Student: The target is a DUF5640 domain-containing protein from Lentilactobacillus: MKKHILLGALALSTFGVMFASPTSANAATWHKGVPSILKSGVWKVAGVKEYWAFNNKGVYDIDGKYVYETNKPLYTKSGNKYTIKSNYSKTKNLKYVYCTLTKINKNKFKFVMPHTSKDKVVYYTTLTRTYKIK

The starting nanobody, numbered sequentially, is: QVKLEESGGGLVQAGGSLRLSCAASGSTSDYKFMGWFRQAPGKEREFVADISRSGGRTYYADSVKGRFTIYRDNYKNTVYLQMNSLKPEDTAVYYCNAHRGFGADEYWGQGTQVTVSS

This is the structural model for those sequences.
Amino acid sequence: MKKHILLGALALSTFGVMFASPTSANAATWHKGVPSILKSGVWKVAGVKEYWAFNNKGVYDIDGKYVYETNKPLYTKSGNKYTIKSNYSKTKNLKYVYCTLTKINKNKFKFVMPHTSKDKVVYYTTLTRTYKIK
Amino acid sequence: QVKLEESGGGLVQAGGSLRLSCAASGSTSDYKFMGWFRQAPGKEREFVADISRSGGRTYYADSVKGRFTIYRDNYKNTVYLQMNSLKPEDTAVYYCNAHRGFGADEYWGQGTQVTVSS
């Protein structure tokens, strides 16, 4: 089944290749936590009242009263693009979701939301730094 | 585990309207999105529309934009697909889907048939 790219997203027909490519692995050293540039403030999803937060404990989606969290994040960088994998498993067996953040400027990133190869839909948006939720 | 129950399918003339419903029950805290896929005979299942649990984000396949509207009632844990200006090419089994948006398990309904006659 093809991955579907929704409103505000670019088509990412190479989704599986970008996350599992052995060639990109030649520079893929996974660092504990998340990129430091992401830790300051929270990140507003374009057009809606939804926010993302990134810290060394996890990646968080703050969508109204609903909060969705992962833990034990690891990241790598290639140029202006960060890839973060973070654990969504509630058991001892780690299971990772992957997201990417491509720098537009220090306060704005193109964001491919966390997903696996099993997801039918891959979401893409723009995140803008803010220090206030709502 | 989430259980999904679709309703509202049927036979309709081209240009007509239908509203599909999908009620979620069970462990409903485990999903962020609910939405619809469809599958015509001999074709791959394709995305139709999706809505976040808060209702803040909606997504549509290009083929249905402007004709279909997805919305939800969080009190009833029910998502609706209002389908207007129906075309014979909209004929398919429509499946409700729920998922976390984080590589999480998906839940699927049994499907409801929509048939659009010319």
């Amino acid at each position: 089944m093809k991955k579907h790219i929704l409103l505000g997203a670019l088509a990412l027909s190479t989704f599986g290749v970008m996350f599992a490519s052995p060639t990109s692995a030649n520079a893929a050293t996974w660092h504990k936590g998340v990129p430091s540039i992401l830790k300051s403030g929270v990140w507003k999803v374009a057009g809606v009242k939804e926010y993302w937060a990134f810290n060394n404990k996890g990646v968080y989606d703050i969508d109204g009263k609903y909060v969705y969290e992962t833990n034990k994040p690891l990241y790598t960088k290639s140029g202006n693009k960060y890839t973060i994998k973070s654990n969504y498993s509630k058991t001892k067996n780690l299971k990772y979701v992957y997201c990417t953040l491509t720098k537009i400027n220090k306060n704005k990133f193109k964001f491919v939301m966390p997903h696996t190869s099993k997801d039918k839909v891959v979401y893409y948006t723009t995140l803008t730094r803010t220090y206030k939720i709502k | 585990q989430v259980k999904l129950e679709e309703s509202g399918g049927g036979l309709v003339q081209a240009g007509g309207s239908l509203r599909l419903s999908c009620a979620a029950s069970g462990s409903t805290s485990d999903y962020k999105f609910m939405g619809w896929f469809r599958q015509a005979p001999g074709k791959e299942r394709e995305f139709v529309a999706d809505i976040s649990r808060s209702g803040g984000r909606t997504y549509y396949a290009d083929s249905v934009k402007g004709r279909f509207t997805i919305y939800r009632d969080n009190y009833k844990n029910t998502v609706y697909l209002q389908m207007n200006s129906l075309k014979p090419e909209d004929t398919a089994v429509y499946y409700c889907n729920a998922h976390r948006g984080f590589g999480a398990d998906e839940y699927w309904g049994q499907g409801t048939q929509v048939t659009v006659s010319s």

All structures and effects of edits here are computed predictions, not measurements.

How would you tag the Asp30Phe, Tyr31Trp, Phe102Leu mutant against the starting template: better, worse or tie?

Tutor: Worse, by prediction. In the binder's CDR3, Phe102 rests against target Trp52, Tyr68, Thr70, Val97 and Pro114. Leucine keeps most of these, trading Val97 for Glu69. In CDR1, both new aromatics only graze target Tyr68, and position 31's backbone hydrogen bond to it disappears. Either loop could be responsible.

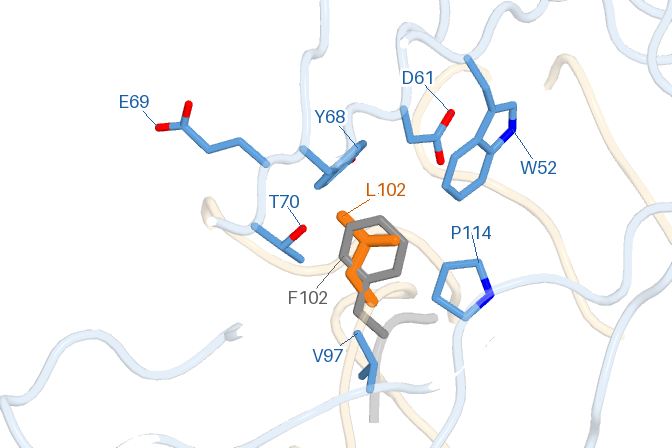
Phe102Leu is shown with the old side chain gray, the new one orange, and target residues including Trp52, Tyr68 and Val97 blue. The close-ups each come from a single predicted structure, whose polar contacts are dashed; some don't hold up in repeat predictions, and the text doesn't count them.

Student: Does the Ser54Pro, Gly101Arg, Phe102Tyr mutant still hold onto the target as well?

Tutor: No, it is predicted to hold far less well, with no reliable placement. Proline removes the CDR2 hydroxyl that can bond to target Asp63, while the other edits add bulk and polarity near a largely hydrophobic patch. Their effects can't be separated.

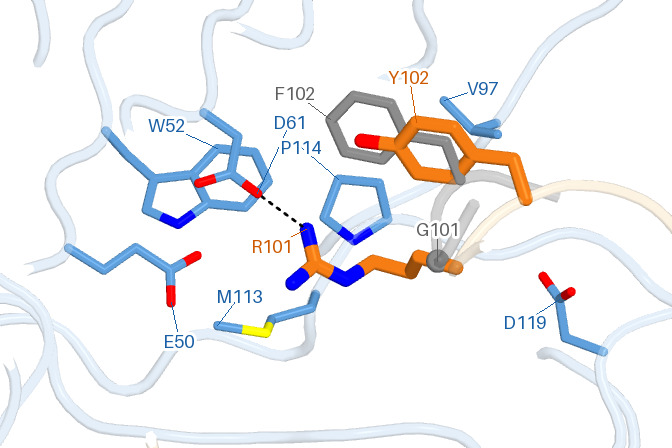
Phe102Tyr and Gly101Arg appear with target Trp52, Asp61, Val97 and Pro114.

Student: What happens to binding with His99Val alone?

Tutor: It likely goes down. This CDR3 histidine lies against target Tyr123 and hydrogen-bonds to it, whereas valine finds no lasting partner. Binder Lys32 also loses its salt bridge to target Asp63.

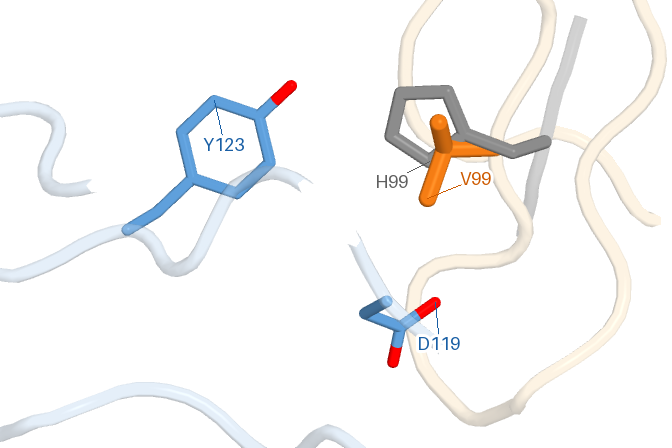
His99Val is drawn with target Asp119 and Tyr123.

Student: Which tag fits Gly56Leu, Arg57Ser and Tyr59Asp together?

Tutor: Far worse, as modelled, and the binding arrangement is uncertain. In the template's CDR2, Arg57 pairs with target Glu50, and Tyr59 leans on target Leu6 and Tyr123. Giving up both the positive charge and the ring plausibly hurts.

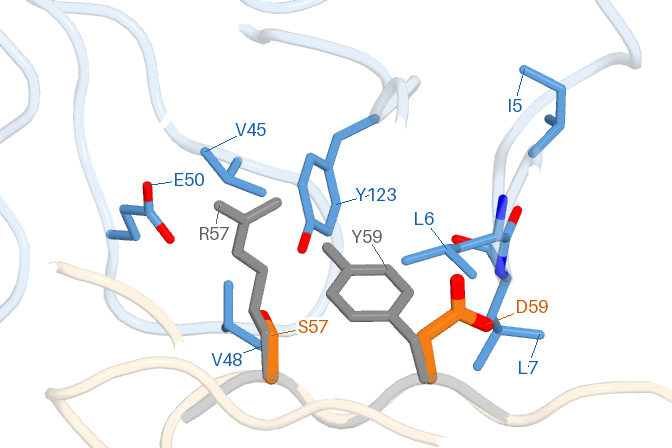
Arg57Ser and Tyr59Asp are overlaid on the template's pose, near target Leu6, Glu50 and Tyr123.

Student: Does the Tyr31Phe, Arg57Ser, Ala104Tyr mutant keep the template's grip?

Tutor: No, its expected grip is weaker. Serine again cannot form the salt bridge to target Glu50, and tyrosine adds bulk where CDR3's alanine only brushes target Asp119. Without a dependable structure, these remain possible causes.

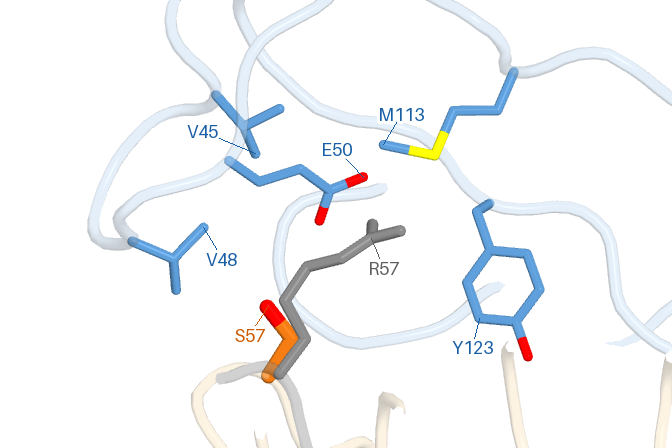
Arg57Ser is superimposed on the template's pose beside target Val48, Glu50 and Met113.

Student: What do Lys32Asp and Gly101Asp do to binding?

Tutor: It likely drops sharply, and no convincing complex emerges. Lys32 in the template's CDR1 forms salt bridges with target Glu50, Asp61 and Asp63. Aspartate would probably be repelled by that acidic cluster, though the added CDR3 acid may contribute too.

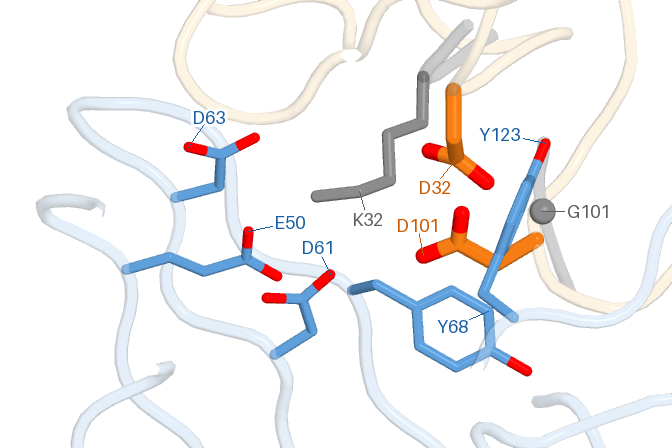
Lys32Asp and Gly101Asp are shown with target Glu50, Asp61, Asp63 and Tyr68.

Student: Is Gly103Ile better, worse or a tie?

Tutor: Worse in the prediction, with its placement unresolved. The backbone of this CDR3 glycine hydrogen-bonds to target Tyr88. A branched side chain may crowd the site or prevent the bend that bond needs.

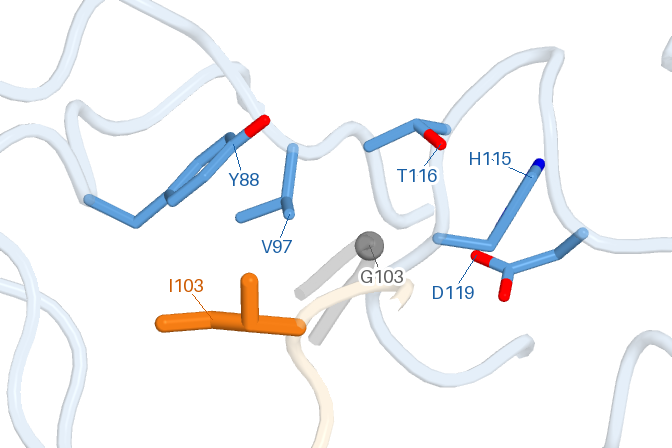
Gly103Ile appears with target Tyr88, Val97 and His115.

Student: Does the Gly101Ala mutant hold on as well as before?

Tutor: Yes, and it is predicted to hold better, so it becomes the template. Glycine only skims target Pro114, while alanine settles against target Tyr68. Binder Arg100 and Phe102 also gain contact with target Tyr88, although binder Tyr31 loses its backbone hydrogen bond. The methyl group may fill a small gap and steady CDR3.

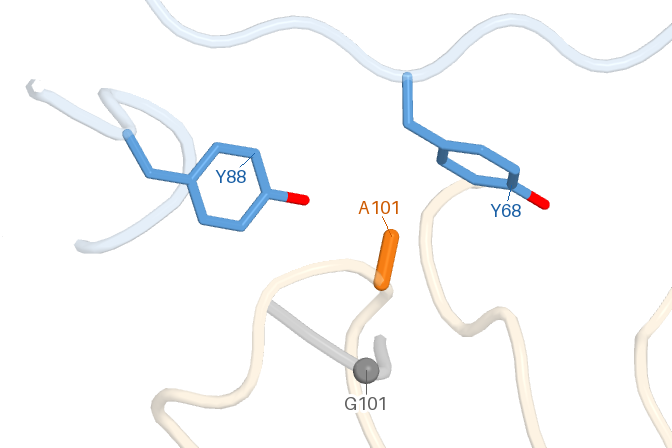
Gly101Ala is drawn beside target Tyr68 and Tyr88.

Student: What happens to binding in the Lys32Arg, Gly56Val, Ala101Phe mutant?

Tutor: It likely falls a long way. The binder shifts, and arginine, despite its charge, bridges only to Asp61 in the target's acidic cluster. Phenylalanine at 101 hardly engages target Tyr68, and binder Phe102 loses target Trp52. Valine's closer contact with target Val48 apparently cannot compensate.

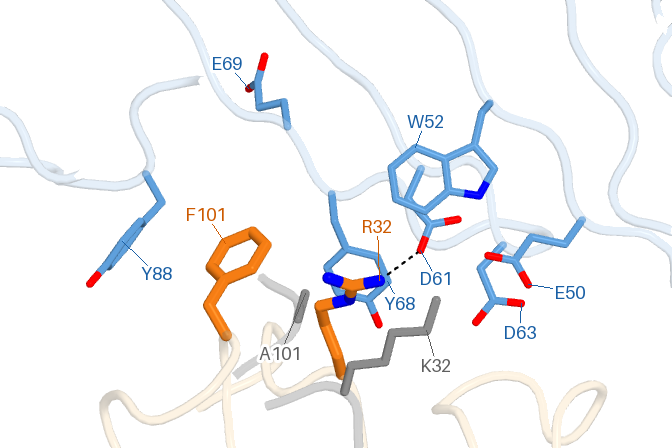
Lys32Arg and Ala101Phe appear with target Glu50, Asp61, Asp63 and Tyr68.

Student: How would you tag His99Val with Asp105Glu?

Tutor: Better, as computed, and both edits join the template. Neither new CDR3 residue has a stable target contact, but the binder moves and its Glu106 regains a salt bridge to target Lys120. His99Val alone hurts the starting design; here the histidine is already only grazing target Tyr123, so it may be cheaper to lose. The contacts don't clearly explain the gain.

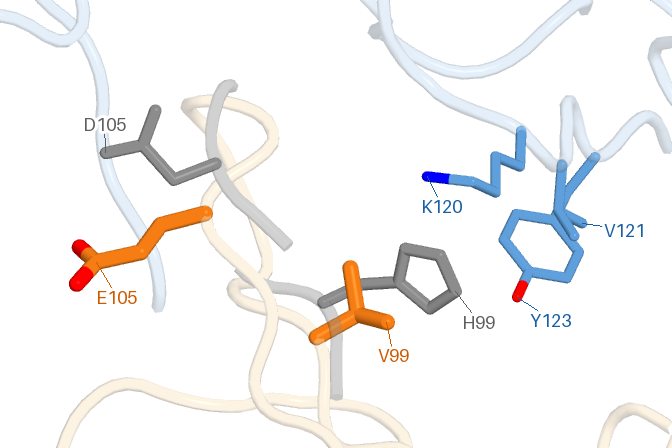
His99Val and Asp105Glu are shown with target Lys120, Val121 and Tyr123.

Student: Does the Arg53Lys, Gly56Asn, Arg57Ser mutant hold on equally well?

Tutor: No, its modelled hold is weaker. Lysine preserves contact with target Tyr66, and asparagine adds hydrogen bonds to target Asp63 and the Lys49 backbone. Serine, however, reduces the salt bridge with target Glu50 to a hydrogen bond and gives up target Val48 and Met113, which may outweigh those additions.

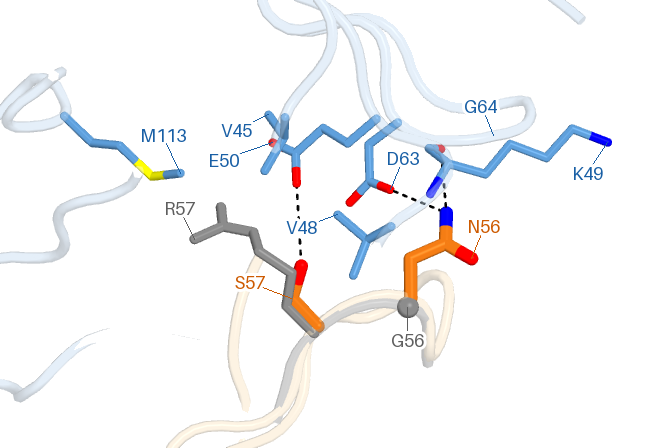
Arg57Ser and Gly56Asn are drawn with target Val48, Lys49, Glu50 and Asp63.

Student: Where does binding go with Tyr59Trp and Phe102Met?

Tutor: Likely far down, and the mutant has no trustworthy pose. Flexible methionine may poorly replace a flat ring among target Trp52, Tyr68 and Tyr88. Tryptophan could also be too large where the binder meets target Tyr123.

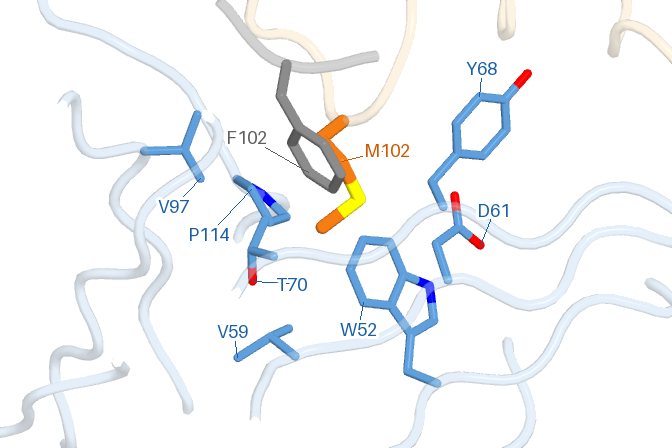
Phe102Met appears among target Trp52, Tyr68, Val97 and Pro114.

Student: Better, worse or tie for Ser54Trp with Phe102Ser?

Tutor: Far worse, the prediction says, again without a settled arrangement. Serine at 102 would leave the target's aromatic patch largely unfilled, while tryptophan at 54 replaces a small hydrogen-bonding partner of target Asp63. Either could be costly.

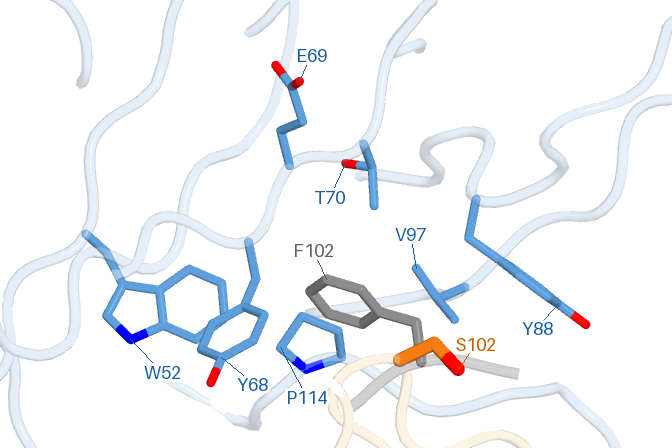
Phe102Ser is shown with target Trp52, Tyr68, Tyr88 and Val97.

Student: Does the Ser29Asp, Tyr31Phe, Gly56Asn mutant hold on as well as the template?

Tutor: Yes, it is expected to hold better, and all three edits carry forward. Previously unengaged, position 29 now forms a salt bridge with target Lys90. As the binder shifts, its Asp30 meets target Tyr68 and Lys90 and hydrogen-bonds to Tyr88. Asn56 bonds to target Asp63 and the Lys49 backbone, this time with binder Arg57 intact. Binder Phe31 has no persistent contact. The new polar links probably help, but no edit is isolated.

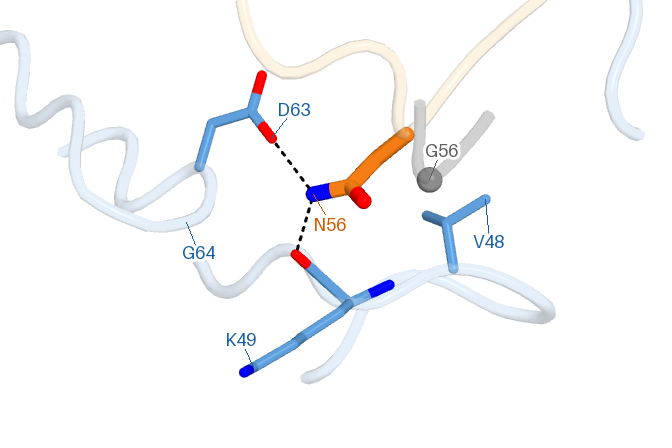
Gly56Asn is drawn with target Val48, Lys49, Asp63 and Gly64.

Student: What happens to binding with Asp30Met?

Tutor: It likely drops steeply. Methionine keeps none of the aspartate's contacts with target Tyr68, Tyr88 and Lys90. The binder repositions, losing the salt bridges from its Asp29 to target Lys90 and from its framework Arg45 to target Asp119.

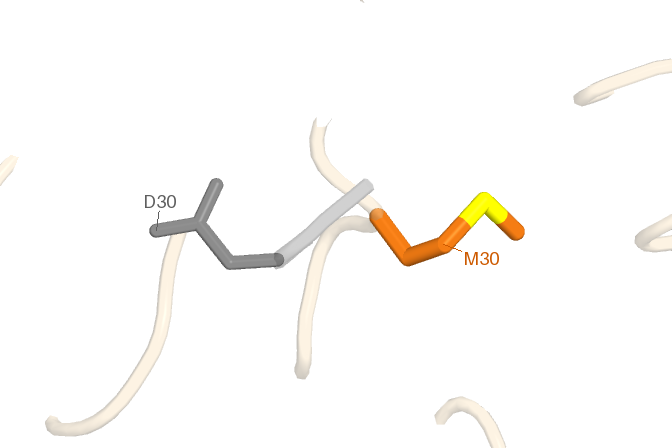
Asp30Met is shown with the earlier binder laid onto the new pose.

Student: And which tag does Asp30Gly get?

Tutor: Far worse, by prediction. The same contacts and salt bridges vanish. Since both a longer side chain and none at all fare badly, crowding alone is an unlikely cause. The short, charged aspartate seems to anchor CDR1 in this pose.

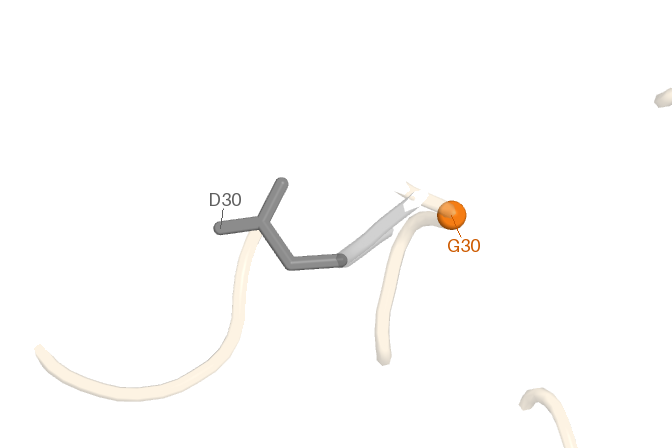
Asp30Gly appears with the earlier binder superimposed on the new pose.

Student: Which design comes out best overall?

Tutor: The one carrying Ser29Asp, Tyr31Phe, Gly56Asn, His99Val, Gly101Ala and Asp105Glu. It is predicted to be far better than the start, with a confidently modelled interface: QVKLEESGGGLVQAGGSLRLSCAASGSTDDFKFMGWFRQAPGKEREFVADISRSGNRTYYADSVKGRFTIYRDNYKNTVYLQMNSLKPEDTAVYYCNAVRAFGAEEYWGQGTQVTVSS

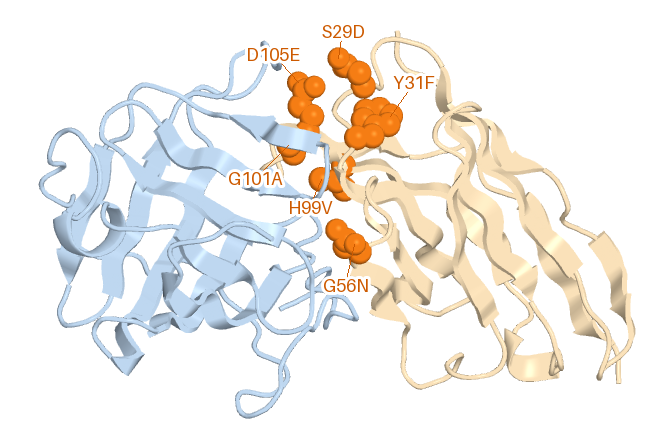
The whole final complex shows the target pale blue, the binder pale orange, and side chains differing from the start as orange spheres.

Student: So what does this target want from a binder?

Tutor: The predictions favor charges matched to each patch. Binder Lys32 and Arg57 face the target's acidic cluster of Glu50, Asp61 and Asp63, supported by hydrogen bonds from binder Ser54 and Asn56. Binder Asp29 and Asp30 suit the area around target Lys90 and Tyr88, with the most direct evidence for Asp30.

They also favor phenylalanine at binder 102 against target Trp52 and Tyr68, flanked by small Ala101 and Gly103, and tyrosine at binder 59 against target Tyr123. They disfavor replacing Asp30 or putting a bulky residue like isoleucine at 103. Changing Lys32, Ser54, Tyr59 or Phe102, shortening Arg57, or going beyond alanine at 101 also looks risky, though those warnings come only from combined edits.